# Minibinder mutations against Moraxella YbgC

The target is the acyl-CoA thioester hydrolase YbgC from Moraxella.

Target sequence: MPNSKPIFQKNYKVYINHTDAGGIVYHANHLTFFENCRRDWLTTLGYDGYFFDLSADNHNPQSSHHAAVHFVVSHATLDYHTPLFVDDELCVTVDSYQLRPASLIIQQSIYRPNQEKAATLGMITLACVQNDGNKIRPYRLPAAFVHALQSTHANQHQGD

Starting binder sequence: SIFSPEFLKRIGFDILFGGFEEALKLFGGDKEKLKKFLEVFLKILKKIKNGEPIEESMSEDEKLLFNFVKKNMDSEAVDILIEDVEEMLEMLN

In silico complex, binder last:
């Protein structure tokens, strides 16, 4: 269990398809749990799709025909402290984030049941990109998205 | 030189998305080398933003950077890069 209140947390069960022989989660699938968690977090902010829906903010229909705006993981650093096991009910968290003009750097943790220390720590960089079918290029985080993140963060700190 | 196309792609990517610590790692933790690079990069980015042409008085490294940015970055990416570089230079003061 986290020692401090995270920005977001959700439980995920480990199924056998997440694991190697012996029922231990394959190291790459820790990233899958992190991604599912941050996708669920963004859903609570009103962003439940992989692609940003910018059609309401763009009155040029020709530009909307050529562009998909979404996150890609550009960097990930993981510290594996203890194994995760089949049938575990994991608590996965979003602990903090740093906003940049075209990226979001997120710290996330995975906890096994009844453990105070995180089993896995992650620092994940999400690059905001535009894909026009030929080229992927940096794209500025949509202002509404930044506002949604900052309004949630400010509300959590107003009680101090 | 450090201005190879492969290096410029890596440092441009880290400046755009990875932030200060990732950019610093590419310079082996050498803050003065990073600062010198960022000062040149900012000069070139602003030159391109202002529509100014490549000039013969520019060093070979500056010309490589200018051509790399013109080839690979649109106006939105240039604006993003300027913000990132200015922030990183503030962190190095």
């Amino acid at each position: 269990m986290p020692n401090s209140k995270p920005i977001f947390q959700k439980n995920y069960k480990v199924y056998i398809n997440h694991t190697d022989a012996g029922g231990i989660v394959y190291h790459a699938n820790h990233l899958t749990f992190f991604e599912n968690c941050r996708r669920d977090w963004l859903t609570t902010l009103g962003y439940d799709g992989y692609f940003f829906d910018l059609s309401a903010d763009n009155h040029n229909p020709q530009s909307s025909h050529h562009a998909a705006v979404h996150f890609v993981v550009s960097h990930a650093t993981l510290d594996y402290h203890t194994p995760l096991f089949v049938d575990d009910e994991l608590c996965v968290t979003v602990d903090s984030y740093q906003l940049r003009p075209a990226s979001l750097i997120i710290q996330q943790s995975i906890y096994r049941p009844n453990q105070e220390k995180a089993a896995t720590l992650g620092m994940i960089t999400l690059a905001c990109v535009q894909n026009d079918g030929n080229k992927i290029r940096p794209y500025r985080l949509p202002a509404a998205f930044v506002h949604a993140l900052q309004s949630t963060h400010a509300n959590q700190h107003q009680g101090d | 030189s450090i201005f190879s196309p492969e290096f410029l792609k890596r440092i441009g990517f880290d400046i755009l998305f990875g932030g200060f610590e990732e950019a610093l790692k590419l310079f082996g933790g050498d803050k003065e080398k990073l600062k010198k690079f960022l000062e040149v990069f900012l000069k070139i980015l602003k030159k391109i933003k202002n529509g100014e042409p490549i000039e013969e008085s520019m060093s070979e490294d500056e010309k490589l950077l200018f051509n790399f940015v013109k080839k690979n970055m649109d106006s939105e990416a240039v604006d993003i890069l300027i913000e990132d570089v200015e922030e990183m230079l503030e962190m190095l003061n």

All structures and binding effects described here are computed, not measured.

## Trial 1: D14R, E76Y, E83L

In the starting binder, the first parent, D14 hydrogen-bonds to target H75, while E76 and E83 form salt bridges with target R140. E83 also rests against target P101. Together, D14R, E76Y and E83L are predicted to weaken binding greatly. The variant has no reliable pose, but losing both acidic partners of R140 is a plausible cause.

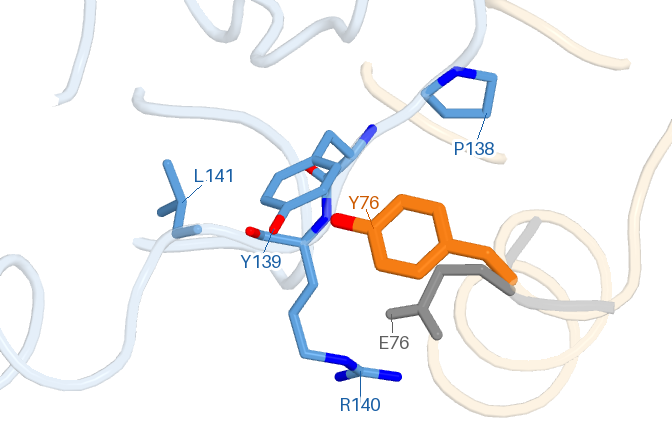
E76Y near target P138, Y139 and R140, overlaid on the parent's pose, with the old side chain gray, the new one orange and target residues blue. Dashes in these pictures mark polar contacts in a single prediction; only those that persist from model to model count as bonds in the text.

## Trial 2: F17Y, E22M, E83M

Binder F17 packs against target A102, S103, A127 and P138, and its backbone hydrogen-bonds to S103. Binder E22 touches target H75, and E83 pairs with target R140. The variant with F17Y, E22M and E83M is a poorer predicted binder. Its placement is uncertain, although methionine cannot preserve the salt bridge.

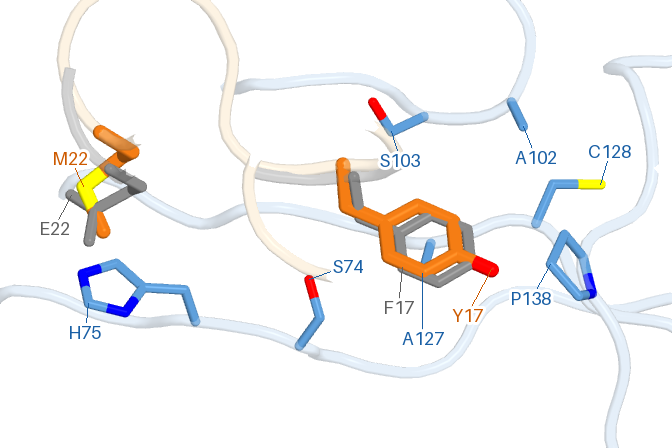
F17Y and E22M with target S74, H75, A102, S103, A127 and P138.

## Trial 3: L16M, F17V, E76L

L16M and F17V alter neighboring binder residues that both contact target P138, while E76L replaces a partner of target R140. Predicted binding is much weaker, and no dependable pose emerges. Valine may fill too little of the ring's space, but the mutations cannot be separated.

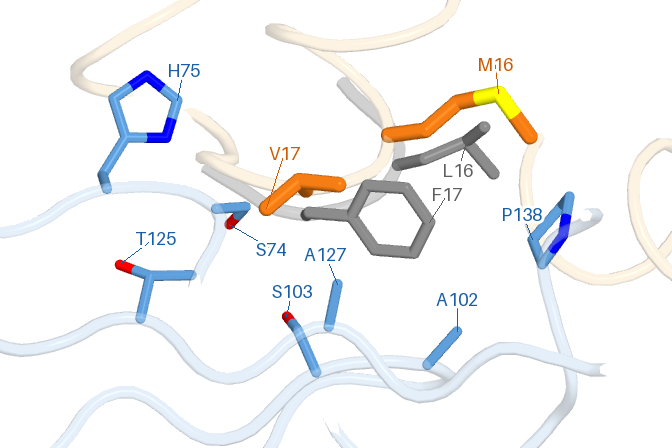
F17V and L16M overlaid on the parent's pose, near target A102, S103, A127 and P138.

## Trial 4: D14A, F17A, D84E

D14A removes the group bonded to target H75, and F17A removes the ring beside target A127. D84E lengthens an acid that contacts target R100 and P101. The set is predicted to weaken binding. Binder E84 keeps its contacts, but A14 has no stable partner and A17 retains only the backbone bond to target S103. The binder shifts, and its I15 loses a backbone bond to R100, suggesting that the deleted side chains help hold helix 1 in place.

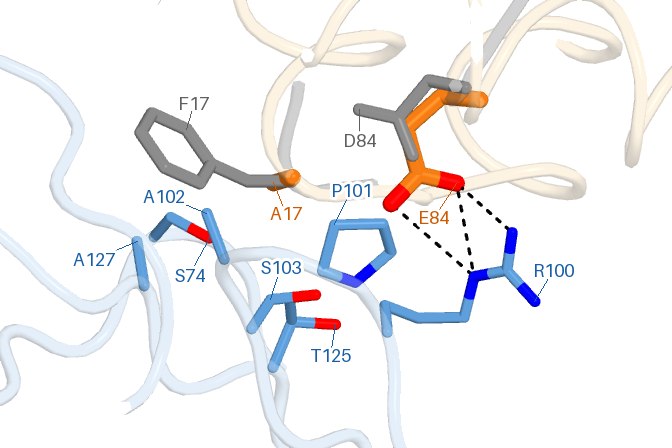
F17A and D84E with target R100, P101, A102, S103 and A127.

## Trial 5: F17M, K71H, D74N

F17M makes the binder's packing residue at target A127 flexible, K71H changes a residue that grazes target K135, and D74N neutralizes the salt-bridge partner of target R137. The result is a far poorer predicted binder. Lost ring packing or charge pairing could be responsible, though the pose is too uncertain to tell.

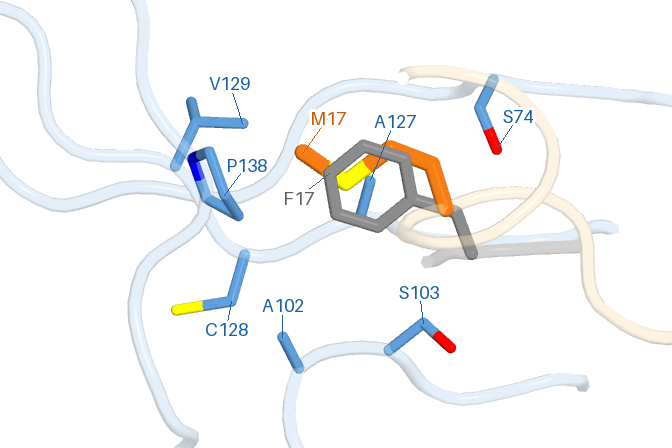
F17M with target A102, S103, A127, V129 and P138.

## Trial 6: F17M, D74Y, E83K

Here F17M accompanies D74Y and E83K, which replace the acids paired with target R137 and R140, respectively. Predicted binding weakens sharply. No trustworthy pose is available, but lysine would be expected to repel R140.

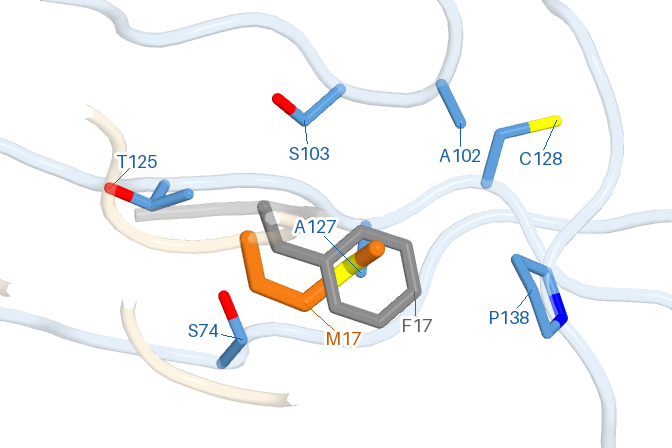
F17M overlaid on the parent's pose, near target A102, S103, A127 and P138.

## Trial 7: I80V

Binder I80, in helix 5, packs against target A102, P138, Y139 and R140. I80V, which trims one methyl group, is predicted to weaken binding. The pose is unresolved, so looser packing in this parent is only a possible explanation.

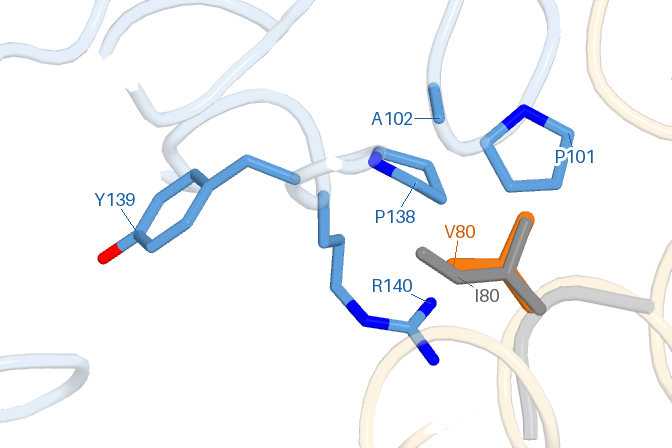
I80V with target P101, A102, P138, Y139 and R140.

## Trial 8: I15R, F17W, E83Q

I15R adds positive charge where the binder's backbone bonds to target R100. F17W enlarges the ring at target A127, and E83Q neutralizes a partner of target R140. The combination is a much poorer predicted binder and has no settled pose. Both charge changes may be unfavorable beside these arginines.

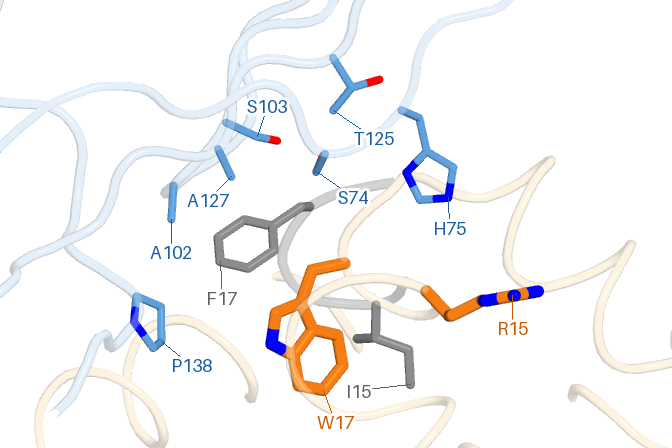
F17W and I15R overlaid on the parent's pose, near target S74, H75, A102, S103 and A127.

## Trial 9: F13L, A77G, I80V

Binder F13 lies against target S74, A77 against target P138, and I80 against target A102 and P138–R140. Shrinking them through F13L, A77G and I80V is predicted to weaken binding. L13 loses regular contact, G77 only brushes P138, and V80 packs on A102 alone. The likely cost is thinner packing, and glycine may also loosen helix 5.

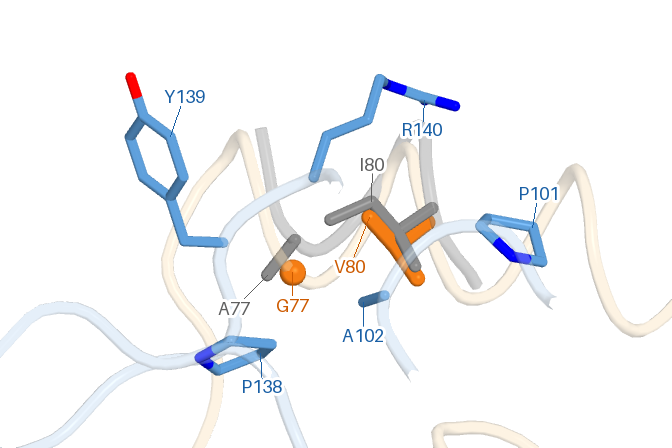
I80V and A77G with target A102, P138, Y139 and R140.

## Trial 10: E83D

E83D shortens the acid that contacts target P101 and R140. Predicted binding is essentially unchanged, and the parent stays. Binder D83 keeps both the packing and the salt bridge, so either length of acid appears to reach.

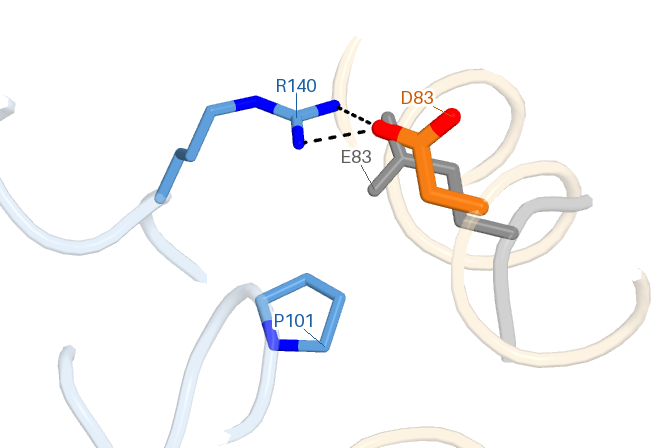
E83D with target P101 and R140.

## Trial 11: G18E, S57N, D84S

Binder G18, in helix 1, only skims target H75, I105 and T125. Binder S57 is in a loop without lasting target contact, and D84 pairs with target R100 and touches P101. G18E, S57N and D84S are predicted to strengthen binding greatly, and the variant becomes the parent.

E18 hydrogen-bonds to target S74 and T125 and packs against H75 and T125, apparently using polar strand surface that glycine left unengaged. N57 stays off the interface. S84 gives up the salt bridge, while the backbones of binder L16 and F17 gain hydrogen bonds to R100, which may now be freer to engage them. No mutation is tested alone, so the gain belongs to the set.

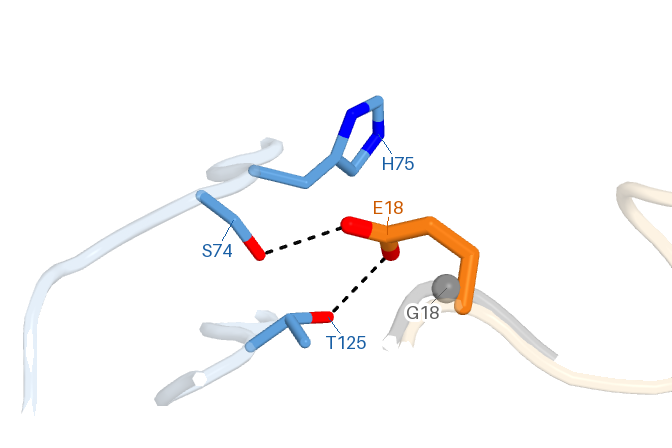
G18E with target S74, H75 and T125.

## Trial 12: F13Q, I80A, S84F

F13Q replaces the ring on target S74, I80A cuts back the packing on target A102 and P138–R140, and S84F adds bulk where serine scarcely meets target R100 and P101. This is a far poorer predicted binder, with no credible pose. A cavity at binder position 80 or crowding of R100 could contribute.

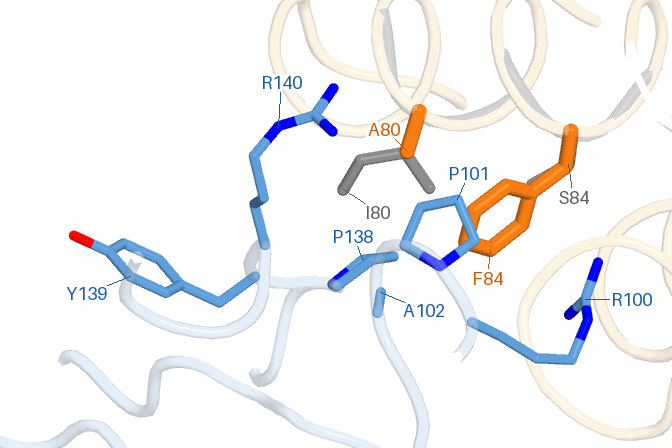
I80A and S84F overlaid on the parent's pose, near target R100, P101, A102 and P138–R140.

## Trial 13: E83D

E83D is tried on the current parent, where E83 still contacts target P101 and R140. It is predicted to strengthen binding and is carried forward. D83 keeps the salt bridge but loses the P101 packing, so the contacts do not explain the gain. The contrast with trial 10 suggests that the effect depends on the surrounding sequence.

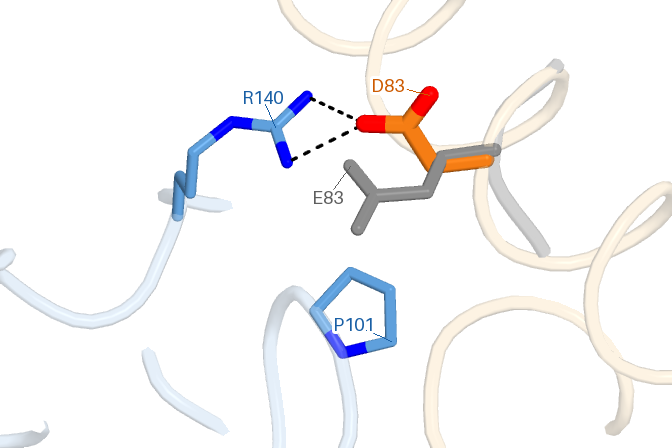
E83D with target P101 and R140.

## Trial 14: F13H, L16A, I80V

Binder F13 touches target S74, L16 contacts target P138 and bonds through its backbone to target R100, and I80 covers target A102 and P138–R140. With F13H, L16A and I80V, the design is a better predicted binder and becomes the parent.

H13 scarcely reaches S74, A16 keeps both interactions, and V80 retains all its packing except on Y139. Elsewhere, binder F17 gains packing on target V129, D74 on R137 and E76 on Y139. Smaller side chains may let the binder settle differently. Since I80V alone was unfavorable in trial 7, its effect probably depends on context.

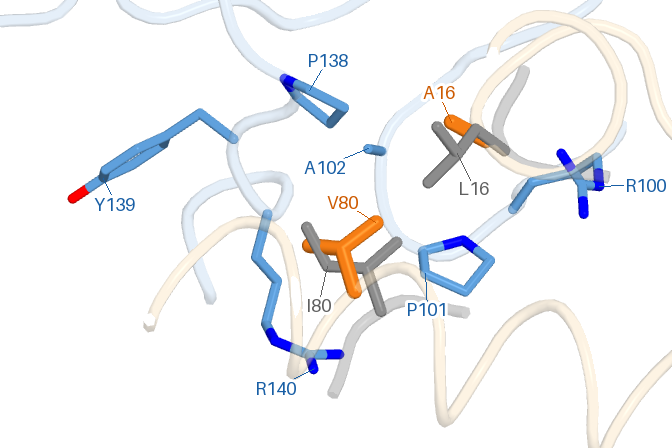
I80V and L16A with target R100, A102, P138, Y139 and R140.

## Trial 15: F17Y, E18A, E87S

F17Y adds a hydroxyl to the ring packed against target A127 and V129. E18A removes the acid bonded to target S74 and T125, and E87S removes one paired with target R100. The mutations are predicted to weaken binding substantially. Y17 preserves the parent's contacts, and binder H13 gains packing on S74, but A18 makes only glancing contact and S87 none that persists. The lost polar interactions are the likelier cause.

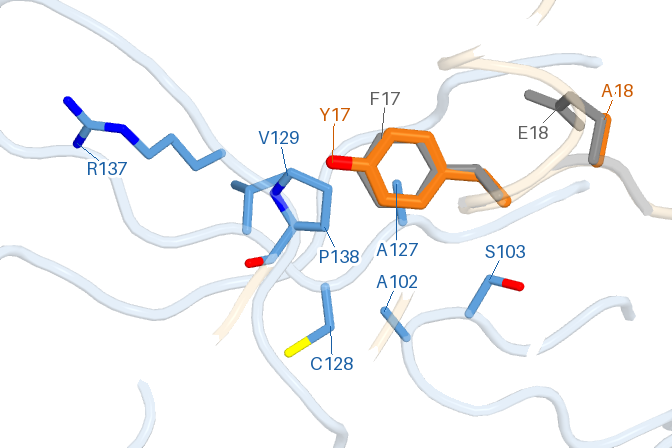
F17Y and E18A with target A102, S103, A127, V129 and P138.

## Trial 16: E76Y, V80A, D83E

In this parent, E76 packs on target Y139, V80 on target A102, P138 and R140, and D83 contacts target P101 and pairs with R140. E76Y, V80A and D83E yield a much poorer predicted binder whose pose is undetermined. Alanine may be too small at position 80, and D83E undoes the favorable mutation of trial 13.

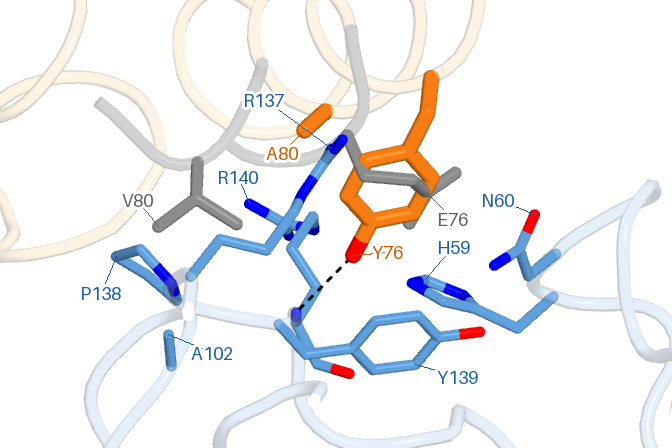
E76Y and V80A with target A102, R137, P138, Y139 and R140.

## Trial 17: G19L, V40A, A77T

G19L enlarges a binder loop residue that lightly touches target R100. V40A shrinks a helix 3 residue away from the interface, and A77T adds branching against target P138. Together they are predicted to weaken binding severely. No reliable pose results, leaving both interface crowding and a disturbed binder fold possible.

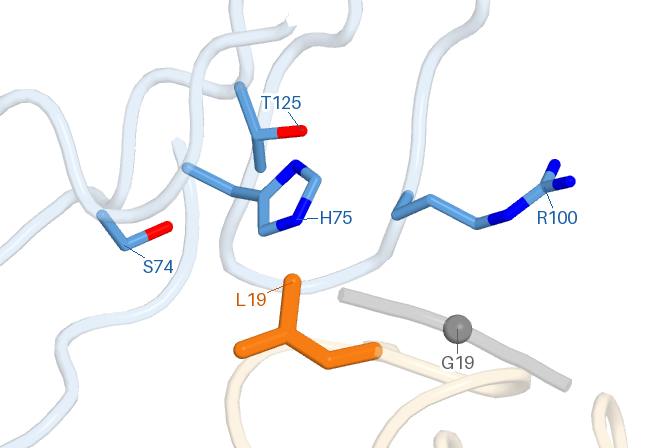
G19L with target S74, H75, R100 and T125.

## Trial 18: F17W

Binder F17 packs against target A102, S103, A127, V129 and P138, with backbone bonds to R100 and S103. F17W leaves predicted binding about the same and is not carried forward. W17 keeps these contacts, reaches target R137 and hydrogen-bonds to the backbone of target C128. The site appears to accommodate the larger ring, but extra contacts bring no net predicted gain.

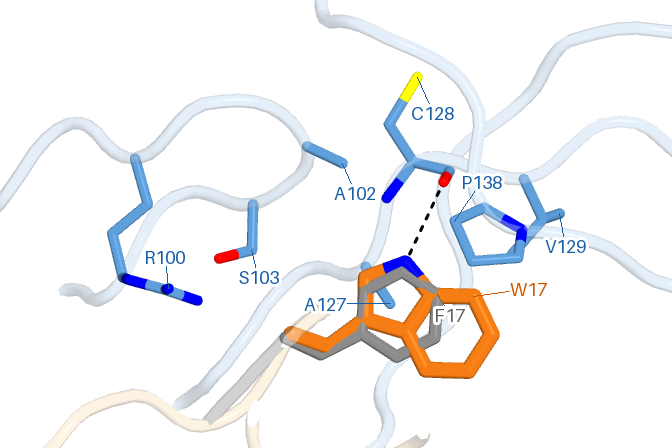
F17W with target R100, A102, S103, A127, C128, V129 and P138.

## Final design and target preferences

The best design comes from trial 14 and carries F13H, L16A, G18E, S57N, I80V, E83D and D84S. It is a far better predicted binder than the starting design, and its interface is modelled with confidence.

Final binder sequence: SIFSPEFLKRIGHDIAFEGFEEALKLFGGDKEKLKKFLEVFLKILKKIKNGEPIEENMSEDEKLLFNFVKKNMDSEAVDVLIDSVEEMLEMLN

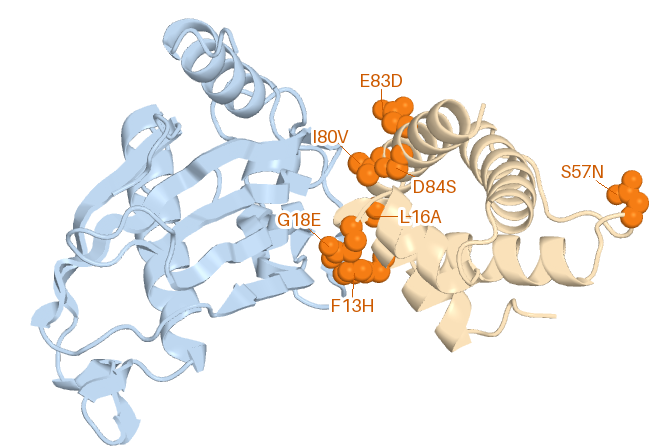
The final complex, with the target pale blue, the binder pale orange and mutated side chains as orange spheres.

The predictions favor an interface carried by binder helices 1 and 5. The backbone of binder residues 15–17 hydrogen-bonds to target R100, and that of residue 17 also to S103. Position 17 suits an aromatic ring, phenylalanine or tryptophan, against target A102, A127, V129 and P138. Position 18 appears to suit glutamate, which reaches target S74 and T125.

In helix 5, the favored pattern is alanine at 77 against target P138, a branched hydrophobic residue at 80, aspartate at 83 for target R140, glutamate at 87 for target R100, and a small residue at 84. Binder residues 72–74 and 76 add contacts along target K135 and R137–Y139.

The predictions disfavor nonaromatic residues at 17, alanine at 18 or 80, bulk at 19, 77 or 84, and loss of the acids at 83 and 87. These cautions come from combined mutations, so each is tentative on its own.